The antibody Fv covered a mostly helical surface of its target, a DUF7768 domain-containing protein. Two helical stretches and their adjoining loops presented glutamates and arginines, interspersed with small alanines and larger nonpolar or aromatic side chains.

Target sequence: MLEEAEDRVARAAIEGRQMRAGGTVISCLPKPYHDSRKPLVILESPYGGNVARNTEYARACLLDCLRRGEAPIASHLLHTQVLDDMRPDERELGIEAGLAWYRVAEKCVVYEDFGMSRGMAEGTARARSYGVPVEYRRLEGWRVAA

Starting design: VH: QVQLQESGPGLVKPSETLSLTCTVSGFSFSNVAVHWVRQAPGKGLEWLGVILAGGRTNYNTPFTSRLTISVDTSKNQFSLKLSSVTAADTAVYYCARQGLAGFDHWGQGTLVTVSS VL: EIVLTQSPDFQSVTPKEKVTITCRASQSVDHILHWYQQKPDQSPKLLIKHASTLESGIPSRFSGSGSGTDFTLTINSLEAEDAATYYCQQQWDTPWTFGQGTKLEIK

Co-folded model of the target and the binder:
């Protein structure tokens, strides 16, 4: 599987040689492999409704992920800057593009201080469809204002 | 225009392997998942499994030891193999594309009968 | 495994009438529930996605509602071509499961 191939690649990089597996040559870098890899995570938090408040919260969640040593993606903060969420075709495009990250994500992190929105539920279901673990979090000291 | 079409033998002997192919066009499976679903005669729909973009598979629990779903990207084909079949595996087999929500396109289905 | 129970199993109805079909989940599936129509000798056809969103090309006489565990498919002013079996499906958690189906016949 992918993890076994990554292990073989890491070992070959330490030894400074190409790895052979079933007639396939995998090219490896000569430098030692450091365990500095940051887990790729998809950040789920609310966006619609109180957009200003939800954006402030999402930025706090993003900082929390970074402080944990993770590599977070918050697509709801990015796609809405260039797509018109009021156009159905552009809304669908942004949603599908955001959910596509679950093909490669190692974890779905759900920040639930304000409950579960419909968008968060859709992201959580997509994580499960890809076998991506879901972790629930809350931010200490964050105001829970409606 | 999105199309999916199942093909394969209509009759399989007990204990042998059922082997089906789903040929797709009008979309790239590098971007979307294709599922297999079956329906025993007169019965409801049963999800079998999926091969996801990137090659990862997820199988419904009763089938994990018998089911193999694979893809041949050069032919735009998905394959289903179900080993050690019995009469209980007699069904119409569908391939279906996962949309943003739900299975938005289905093949026509192919009946497979398991009989001596 | 999330079990979906539909009601009724079968209904014989007169054209132009309103029809309601229910789907109850054994645990919450939020809004991640879909409805399909299957006519005899045909593949299923997606009607409603995410509980209430009508799929493109589906007549407006179809509508869906509900969230959590209780969902409803409604057909306003039934037409003869609506004779079919209707299935709900959840995609909240694996394995994906379908309801047992509701068969509608036209009198």
């Amino acid at each position: 599987m992918l993890e076994e191939a990554e292990d073989r690649v890491a070992r070959a990089a330490i030894e400074g040689r190409q790895m052979r597996a079933g007639g396939t040559v995998i090219s490896c870098l000569p430098k030692p492999y450091h365990d500095s890899r940051k887990p790729l995570v998809i950040l789920e938090s609310p966006y619609g409704g109180n957009v200003a408040r939800n954006t402030e919260y999402a930025r706090a969640c993003l900082l929390d992920c970074l402080r944990r040593g993770e590599a977070p993606i918050a697509s709801h903060l990015l796609h809405t800057q260039v797509l018109d969420d009021m156009r159905p075709d552009e809304r669908e495009l942004g949603i599908e593009a955001g959910l596509a990250w679950y093909r490669v994500a190692e974890k779905c992190v759900v920040y639930e201080d304000f409950g579960m929105s419909r968008g968060m539920a859709e992201g959580t279901a997509r994580a499960r469809s890809y076998g991506v673990p879901v972790e629930y979090r809350r931010l200490e000291g964050w105001r829970v204002a409606a | 225009q999105v199309q999916l079409q199942e093909s394969g033998p209509g009759l399989v002997k007990p204990s042998e392997t059922l082997s089906l192919t789903c040929t797709v066009s009008g979309f790239s499976f590098s971007n979307v998942a294709v599922h297999w679903v079956r329906q025993a005669p007169g019965k409801g729909l049963e999800w079998l499994g999926v091969i996801l973009a990137g090659g990862r598979t997820n199988y419904n629990t009763p089938f994990t030891s018998r089911l193999t779903i694979s893809v041949d990207t050069s032919k735009n084909q998905f394959s289903l193999k179900l080993s050690s079949v019995t009469a209980a595996d007699t069904a119409v087999y569908y391939c279906a594309r996962q949309g943003l929500a739900g299975f938005d396109h289905w093949g026509q289905g192919t009946l497979v009968t398991v009989s001596s | 495994e999330i079990v979906l129970t539909q009601s009724p199993d079968f209904q014989s109805v007169t054209p132009k009438e309103k029809v309601t079909i229910t789907c109850r989940a054994s645990q919450s599936v939020d809004h991640i529930l879909h409805w399909y129509q299957q006519k005899p000798d045909q593949s299923p056809k997606l009607l409603i996605k995410h509980a209430s969103t009508l799929e493109s090309g589906i007549p407006s006489r179809f509508s869906g509602s509900g969230s959590g565990t209780d969902f409803t498919l409604t057909i306003n002013s039934l037409e003869a071509e609506d004779a079919a079996t209707y299935y709900c499906q959840q995609q909240w958690d694996t394995p994906w499961t379908f309801g047992q189906g509701t068969k509608l016949e036209i009198k």

All structures and binding outcomes here were computed, and none was measured. Residues were numbered sequentially along each chain, without an antibody numbering scheme.

In the starting model, the heavy chain met target Ile95, Glu96, Arg103, Arg126 and Tyr130, while the light chain lay along the helix running from target Arg118 to Ser129. Each candidate was built on the parent, meaning the best design so far, and compared with it.

## Candidate 1

Heavy-chain Q98I was predicted to weaken binding greatly. Gln98, in CDR-H3, had no consistent contact with the target, yet with isoleucine there the complex could not be modelled reliably. The contacts did not explain the loss, although exchanging a flexible amide for a branched hydrocarbon may have disturbed the loop in these surroundings.

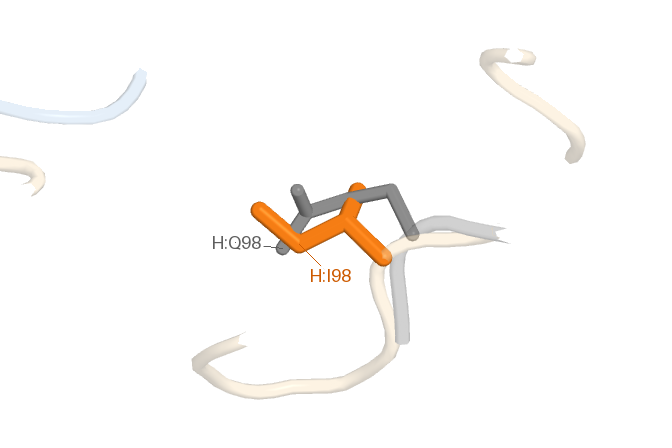
Heavy-chain Q98I, with the old side chain gray and the new one orange; target residues, blue in close-ups, were too distant to be drawn here. Each close-up shows one of several predicted models, with close polar atoms joined by dashes; the description keeps to bonds found in a majority of the models.

## Candidate 2

Light-chain H31L with D93R was a probable impairment, and a large one. His31 in CDR-L1 had rested against target Arg118 and Glu122 and hydrogen-bonded to the glutamate, while Asp93 in CDR-L3 had touched target Arg128. The candidate had no dependable bound arrangement. Leucine could not supply that hydrogen bond, and the new arginine may have repelled target Arg128, but the two effects were not separated.

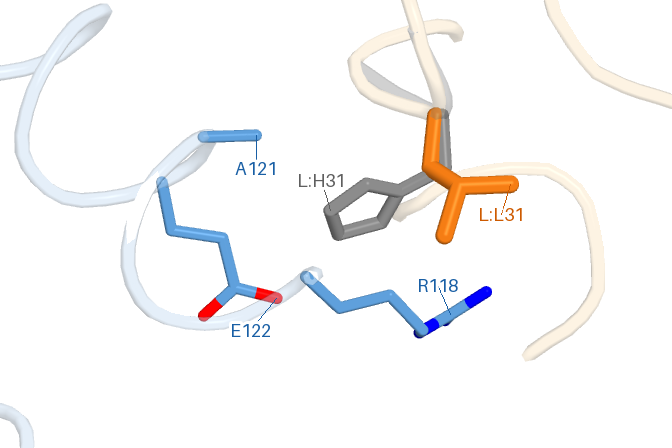
Light-chain H31L, overlaid on the parent's pose, beside target Arg118, Ala121 and Glu122.

## Candidate 3

The light-chain H31N form was predicted to grip the target far less tightly. Asparagine can form hydrogen bonds, but it is shorter than histidine and has no ring to lay against target Arg118 and Glu122. No convincing complex emerged, which suggested that polarity alone was not enough at this position.

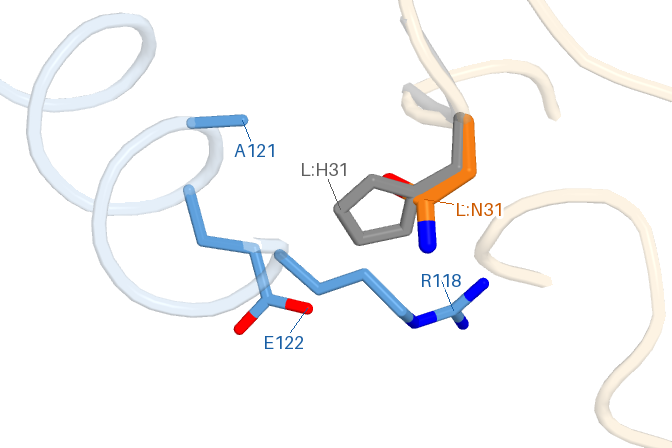
Light-chain H31N, overlaid on the parent's pose, with target Arg118, Ala121 and Glu122.

## Candidate 4

For heavy-chain S30D with G99Y, the computed call was better. Ser30 in CDR-H1 had only grazed target Arg103, whereas Asp30 made a backbone hydrogen bond to it. In CDR-H3, Gly99 had brushed target Arg126, and the tyrosine replacing it lay against target Glu96, as heavy-chain Asn31 now also did.

An acid near an arginine and a ring where there had been no side chain were both plausible benefits, though neither was tested alone. This candidate became the parent.

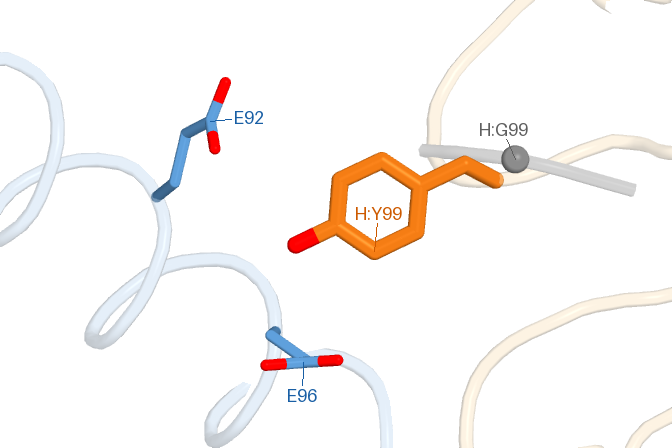
Heavy-chain G99Y with target Glu92 and Glu96.

## Candidate 5

With heavy-chain Y99N and light-chain H50N in place, the binder was expected to bind much worse. Heavy-chain Tyr99 had leaned on target Glu96, and light-chain His50, in CDR-L2, had touched and hydrogen-bonded to target Glu122. Each ring gave way to a shorter amide that may have fallen short of its glutamate, but the modelled complex was too uncertain to confirm this.

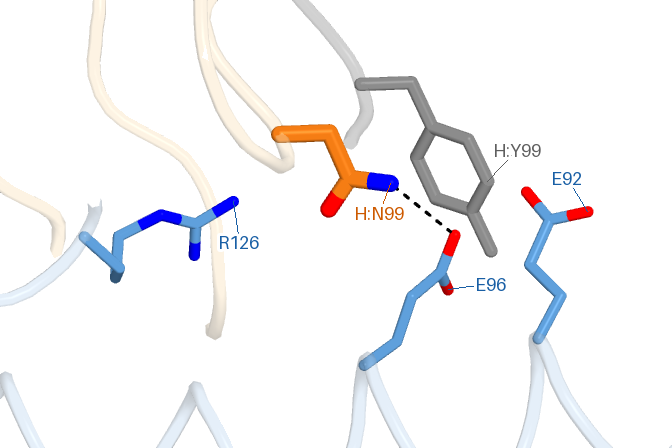
Heavy-chain Y99N with target Glu92, Glu96 and Arg126.

## Candidate 6

Heavy-chain Q98I, now on the parent from candidate 4, was predicted to show far weaker binding. Gln98 had lightly touched target Arg126, and Ile98 found no lasting partner. Heavy-chain Leu100 lost its backbone hydrogen bond to target Arg126, while heavy-chain Asn31 traded its packing against target Glu96 for a backbone hydrogen bond to target Tyr130. These indirect changes suggested an unfavorable shift in how the loops sat.

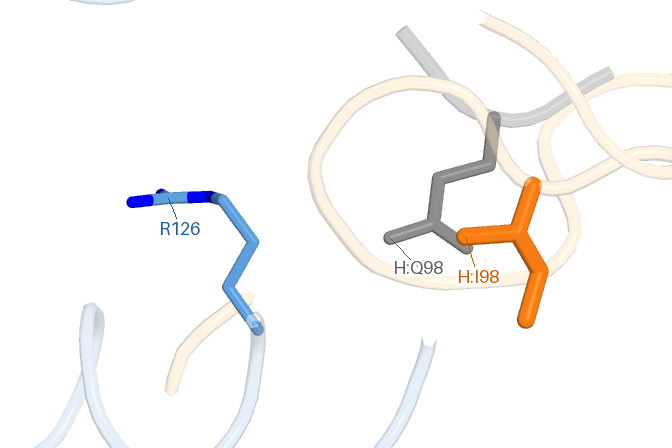
Heavy-chain Q98I with target Arg126.

## Candidate 7

Heavy-chain A53L with light-chain H31Y sharply weakened predicted binding. Heavy-chain Ala53, in CDR-H2, had just reached target Arg103 and Tyr130, and light-chain His31 had held target Arg118 and Glu122. Both replacements were bulkier, so crowding was possible at either site. Without a trustworthy model of the complex, the cause stayed open.

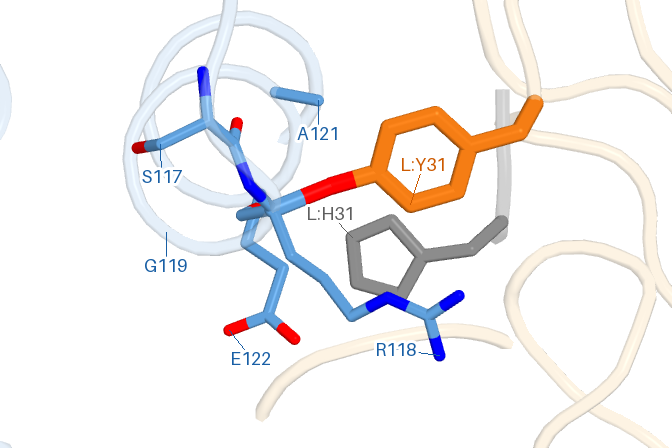
Light-chain H31Y near target Arg118, Ala121 and Glu122.

## Candidate 8

Heavy-chain A53R with light-chain Q91Y was modelled as a severe impairment. Both original residues had been marginal contacts, heavy-chain Ala53 with target Arg103 and Tyr130, and light-chain Gln91, in CDR-L3, with target Ala125. The candidate could not be placed on the target with confidence. The new arginine may have been repelled by target Arg103, or the tyrosine may have lacked room, since a faint contact need not mean empty space.

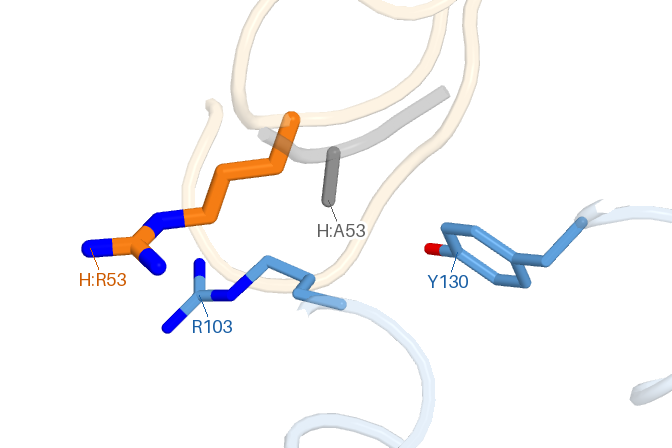
Heavy-chain A53R, overlaid on the parent's pose, with target Arg103 and Tyr130.

## Candidate 9

The form carrying heavy-chain Q98I and light-chain W96F was predicted to grip the target more tightly. In CDR-L3, Trp96 had contacted target Ser129, and the smaller Phe96 reached both Ser129 and Arg128. Heavy-chain Ile98 now sat against target Ser129, where glutamine had only skimmed target Arg126. Heavy-chain His35 also met that serine and hydrogen-bonded to its backbone, and heavy-chain Asp30 settled against target Arg103. Packing was lost between heavy-chain Asn31 and target Glu96, and between light-chain Trp92 and target Arg128.

Heavy-chain Q98I alone had done badly on this same parent, so light-chain W96F made the difference in its presence. Perhaps the smaller ring let both chains close around target Ser129. Because W96F was never tried alone, whether the isoleucine added anything remained unknown. Both mutations were carried into the new parent.

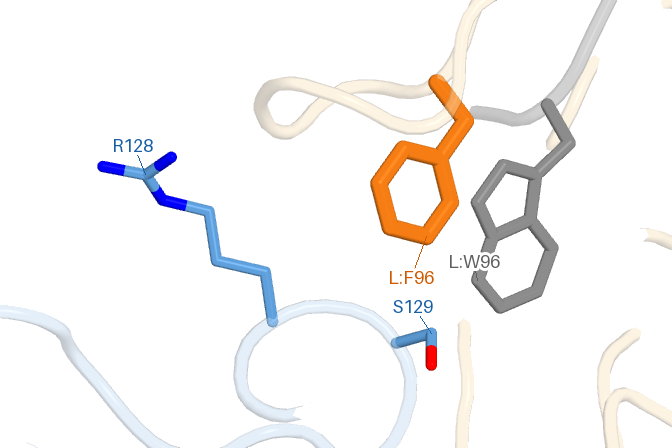
Light-chain W96F with target Arg128 and Ser129.

## Candidate 10

For heavy-chain R56Y with Y99H, the computed call was much worse. Arg56 in CDR-H2 had hydrogen-bonded to the backbone of target Tyr102 and Ala105 and lain against target Gly131. Heavy-chain Tyr99 had covered target Glu96 and Leu99, with a backbone hydrogen bond to target Tyr130. No reliable complex was obtained. Tyrosine probably could not replace arginine as a donor to several backbone oxygens, though the smaller ring at heavy-chain position 99 may also have mattered.

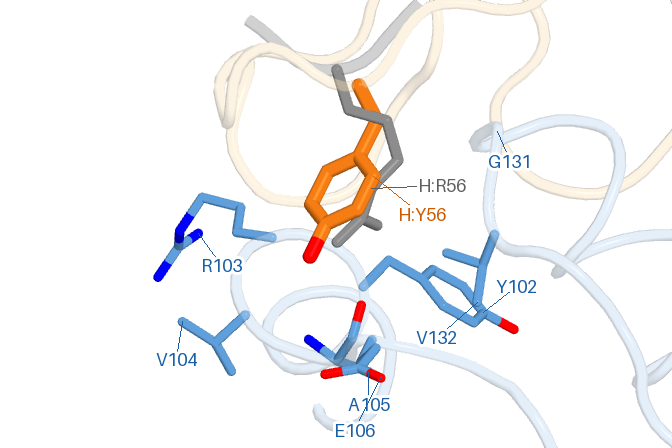
Heavy-chain R56Y, overlaid on the parent's pose, near target Tyr102, Arg103, Ala105 and Gly131.

## Candidate 11

With heavy-chain L52Y and I98K in place, the binder was expected to bind about the same. Tyr52 in CDR-H2 kept leucine's contact with target Tyr130 and added packing and a hydrogen bond to target Ser129, which heavy-chain Lys98 no longer held.

Elsewhere in the heavy chain, Asn31 gained hydrogen bonds to target Glu96, and Asn58 bonded to the backbone of target Arg128. However, heavy-chain Asp30 and Ala33 lost their packing on target Arg103 and Tyr130, and heavy-chain His35 lost its hydrogen bond. Gains and losses apparently cancelled, and the parent was kept.

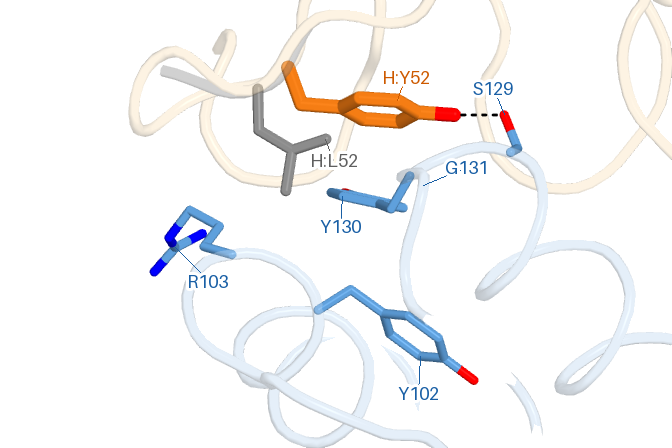
Heavy-chain L52Y near target Tyr102, Arg103, Ser129 and Tyr130.

## Candidate 12

The variant with heavy-chain L52F and light-chain W92F was predicted to show weaker binding than the parent. Heavy-chain Phe52 extended leucine's contact from target Tyr130 to Tyr102 and Arg103. In CDR-L3, Phe92 kept the backbone hydrogen bond to target Arg128 and leaned on that residue, but gave up tryptophan's contacts with target Met116 and Ala121.

Heavy-chain Tyr99 gained a hydrogen bond to target Glu96, while heavy-chain Asp30 and Leu100 lost some packing. Uncovering the nonpolar patch at target Met116 was a plausible cost, though neither mutation was isolated.

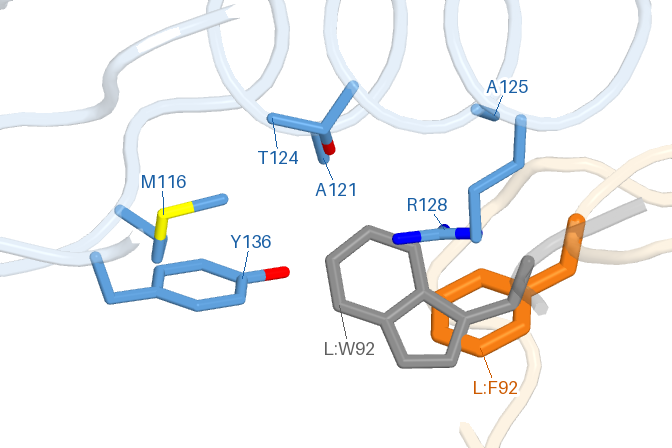
Light-chain W92F near target Met116, Ala121, Thr124 and Arg128.

## Candidate 13

Heavy-chain A33L left predicted binding essentially as it was. This CDR-H1 position touched target Tyr130 with either side chain. Heavy-chain Asn31 and Arg56 gained hydrogen bonds to the target backbone, and heavy-chain Ala53 met target Arg103. In exchange, heavy-chain His35 let go of target Ser129, and heavy-chain Asp30 lost its packing against target Arg103. The extra bulk seemed merely to redistribute contacts, and it was not carried forward.

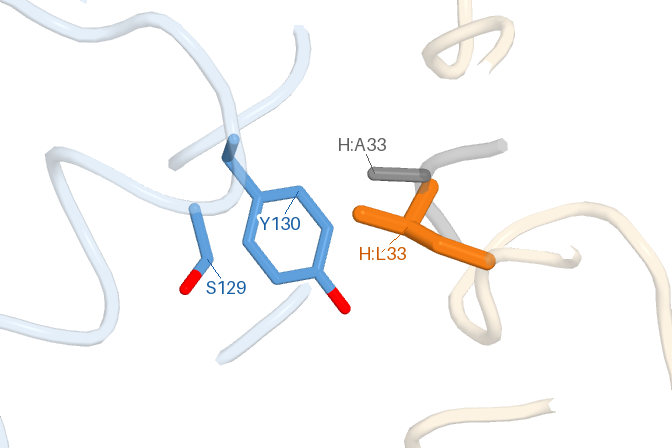
Heavy-chain A33L with target Ser129 and Tyr130.

## Candidate 14

Heavy-chain Y99N with light-chain F96V was a probable impairment. Heavy-chain Asn99 only grazed target Glu96, where tyrosine had engaged Glu96, Leu99 and Tyr130. Light-chain Val96 lost phenylalanine's hold on target Arg128 and Ser129, and heavy-chain His35 also left that serine. New contacts from heavy-chain Val50 and Asn58 evidently did not compensate. Both rings appeared useful, although their shares of the loss could not be told apart.

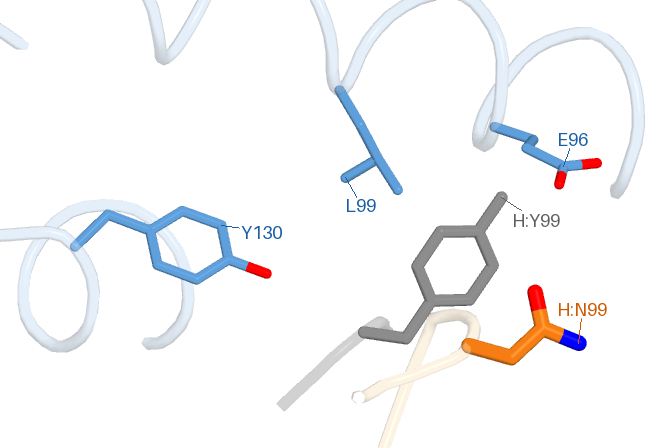
Heavy-chain Y99N with target Glu96, Leu99 and Tyr130.

## Candidate 15

The light-chain D30Y form was predicted to grip the target more tightly. Asp30 in CDR-L1 had touched only target Ala121, whereas Tyr30 covered target Met116 as well. An aromatic ring probably suited this nonpolar patch better than a carboxylate did. Across the interface, heavy-chain Tyr99 gained a hydrogen bond to target Glu96, and heavy-chain Leu100 moved from target Glu92 and Glu96 to Ile95. The mutation was kept.

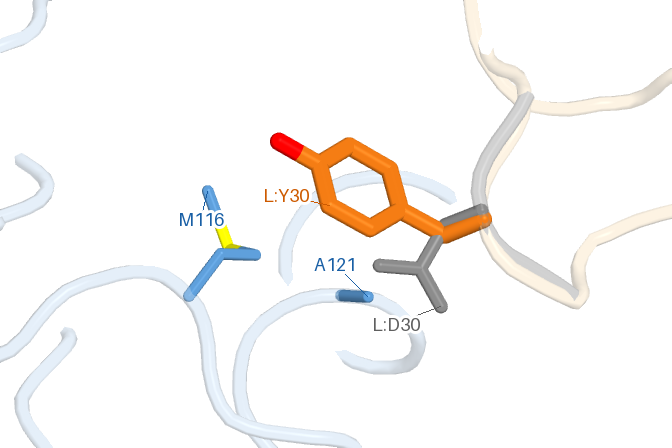
Light-chain D30Y, with the parent overlaid on the new pose, beside target Met116 and Ala121.

## The resulting design

Candidate 15 was the best overall, with a confidently modelled interface and far better predicted binding than the start. It carried heavy-chain S30D, Q98I and G99Y, together with light-chain D30Y and W96F.

Final design: VH: QVQLQESGPGLVKPSETLSLTCTVSGFSFDNVAVHWVRQAPGKGLEWLGVILAGGRTNYNTPFTSRLTISVDTSKNQFSLKLSSVTAADTAVYYCARIYLAGFDHWGQGTLVTVSS VL: EIVLTQSPDFQSVTPKEKVTITCRASQSVYHILHWYQQKPDQSPKLLIKHASTLESGIPSRFSGSGSGTDFTLTINSLEAEDAATYYCQQQWDTPFTFGQGTKLEIK

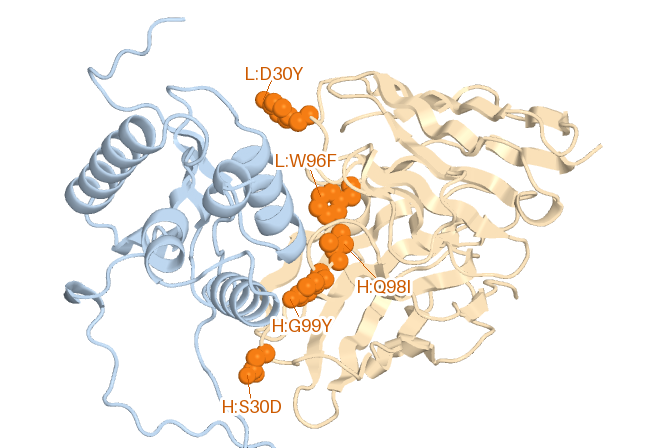
The whole final complex, with the target pale blue, the binder pale orange and the side chains that differ from the start as orange spheres.

## What the target wanted

On the light chain, the predictions favored large aromatics, Tyr30 and Trp92, over target Met116 and Ala121. They also favored light-chain His31 and His50 beside target Glu122, with the clearest evidence for His31, and retained light-chain Asp93, which formed a salt bridge with target Arg128 in the final model.

On the heavy chain, the favored design placed aromatic Tyr99 against target Glu96 and Leu99, nonpolar Leu100 against target Ile95, Asp30 and Asn31 as polar partners for target Arg103, and Arg56 as a donor to the target's loop backbone. Between the chains, target Ser129 was best served by light-chain Phe96 together with heavy-chain Ile98 and His35.

The predictions argued against heavy-chain Ile98 while light-chain Trp96 remained, and against replacing light-chain His31. Shrinking the interface rings, enlarging heavy-chain Ala53 and placing arginine near target Arg103 or Arg128 were also disfavored, though only in paired mutations. Added bulk at heavy-chain positions 33 and 52, beside target Tyr130, brought no predicted gain in the candidates tried.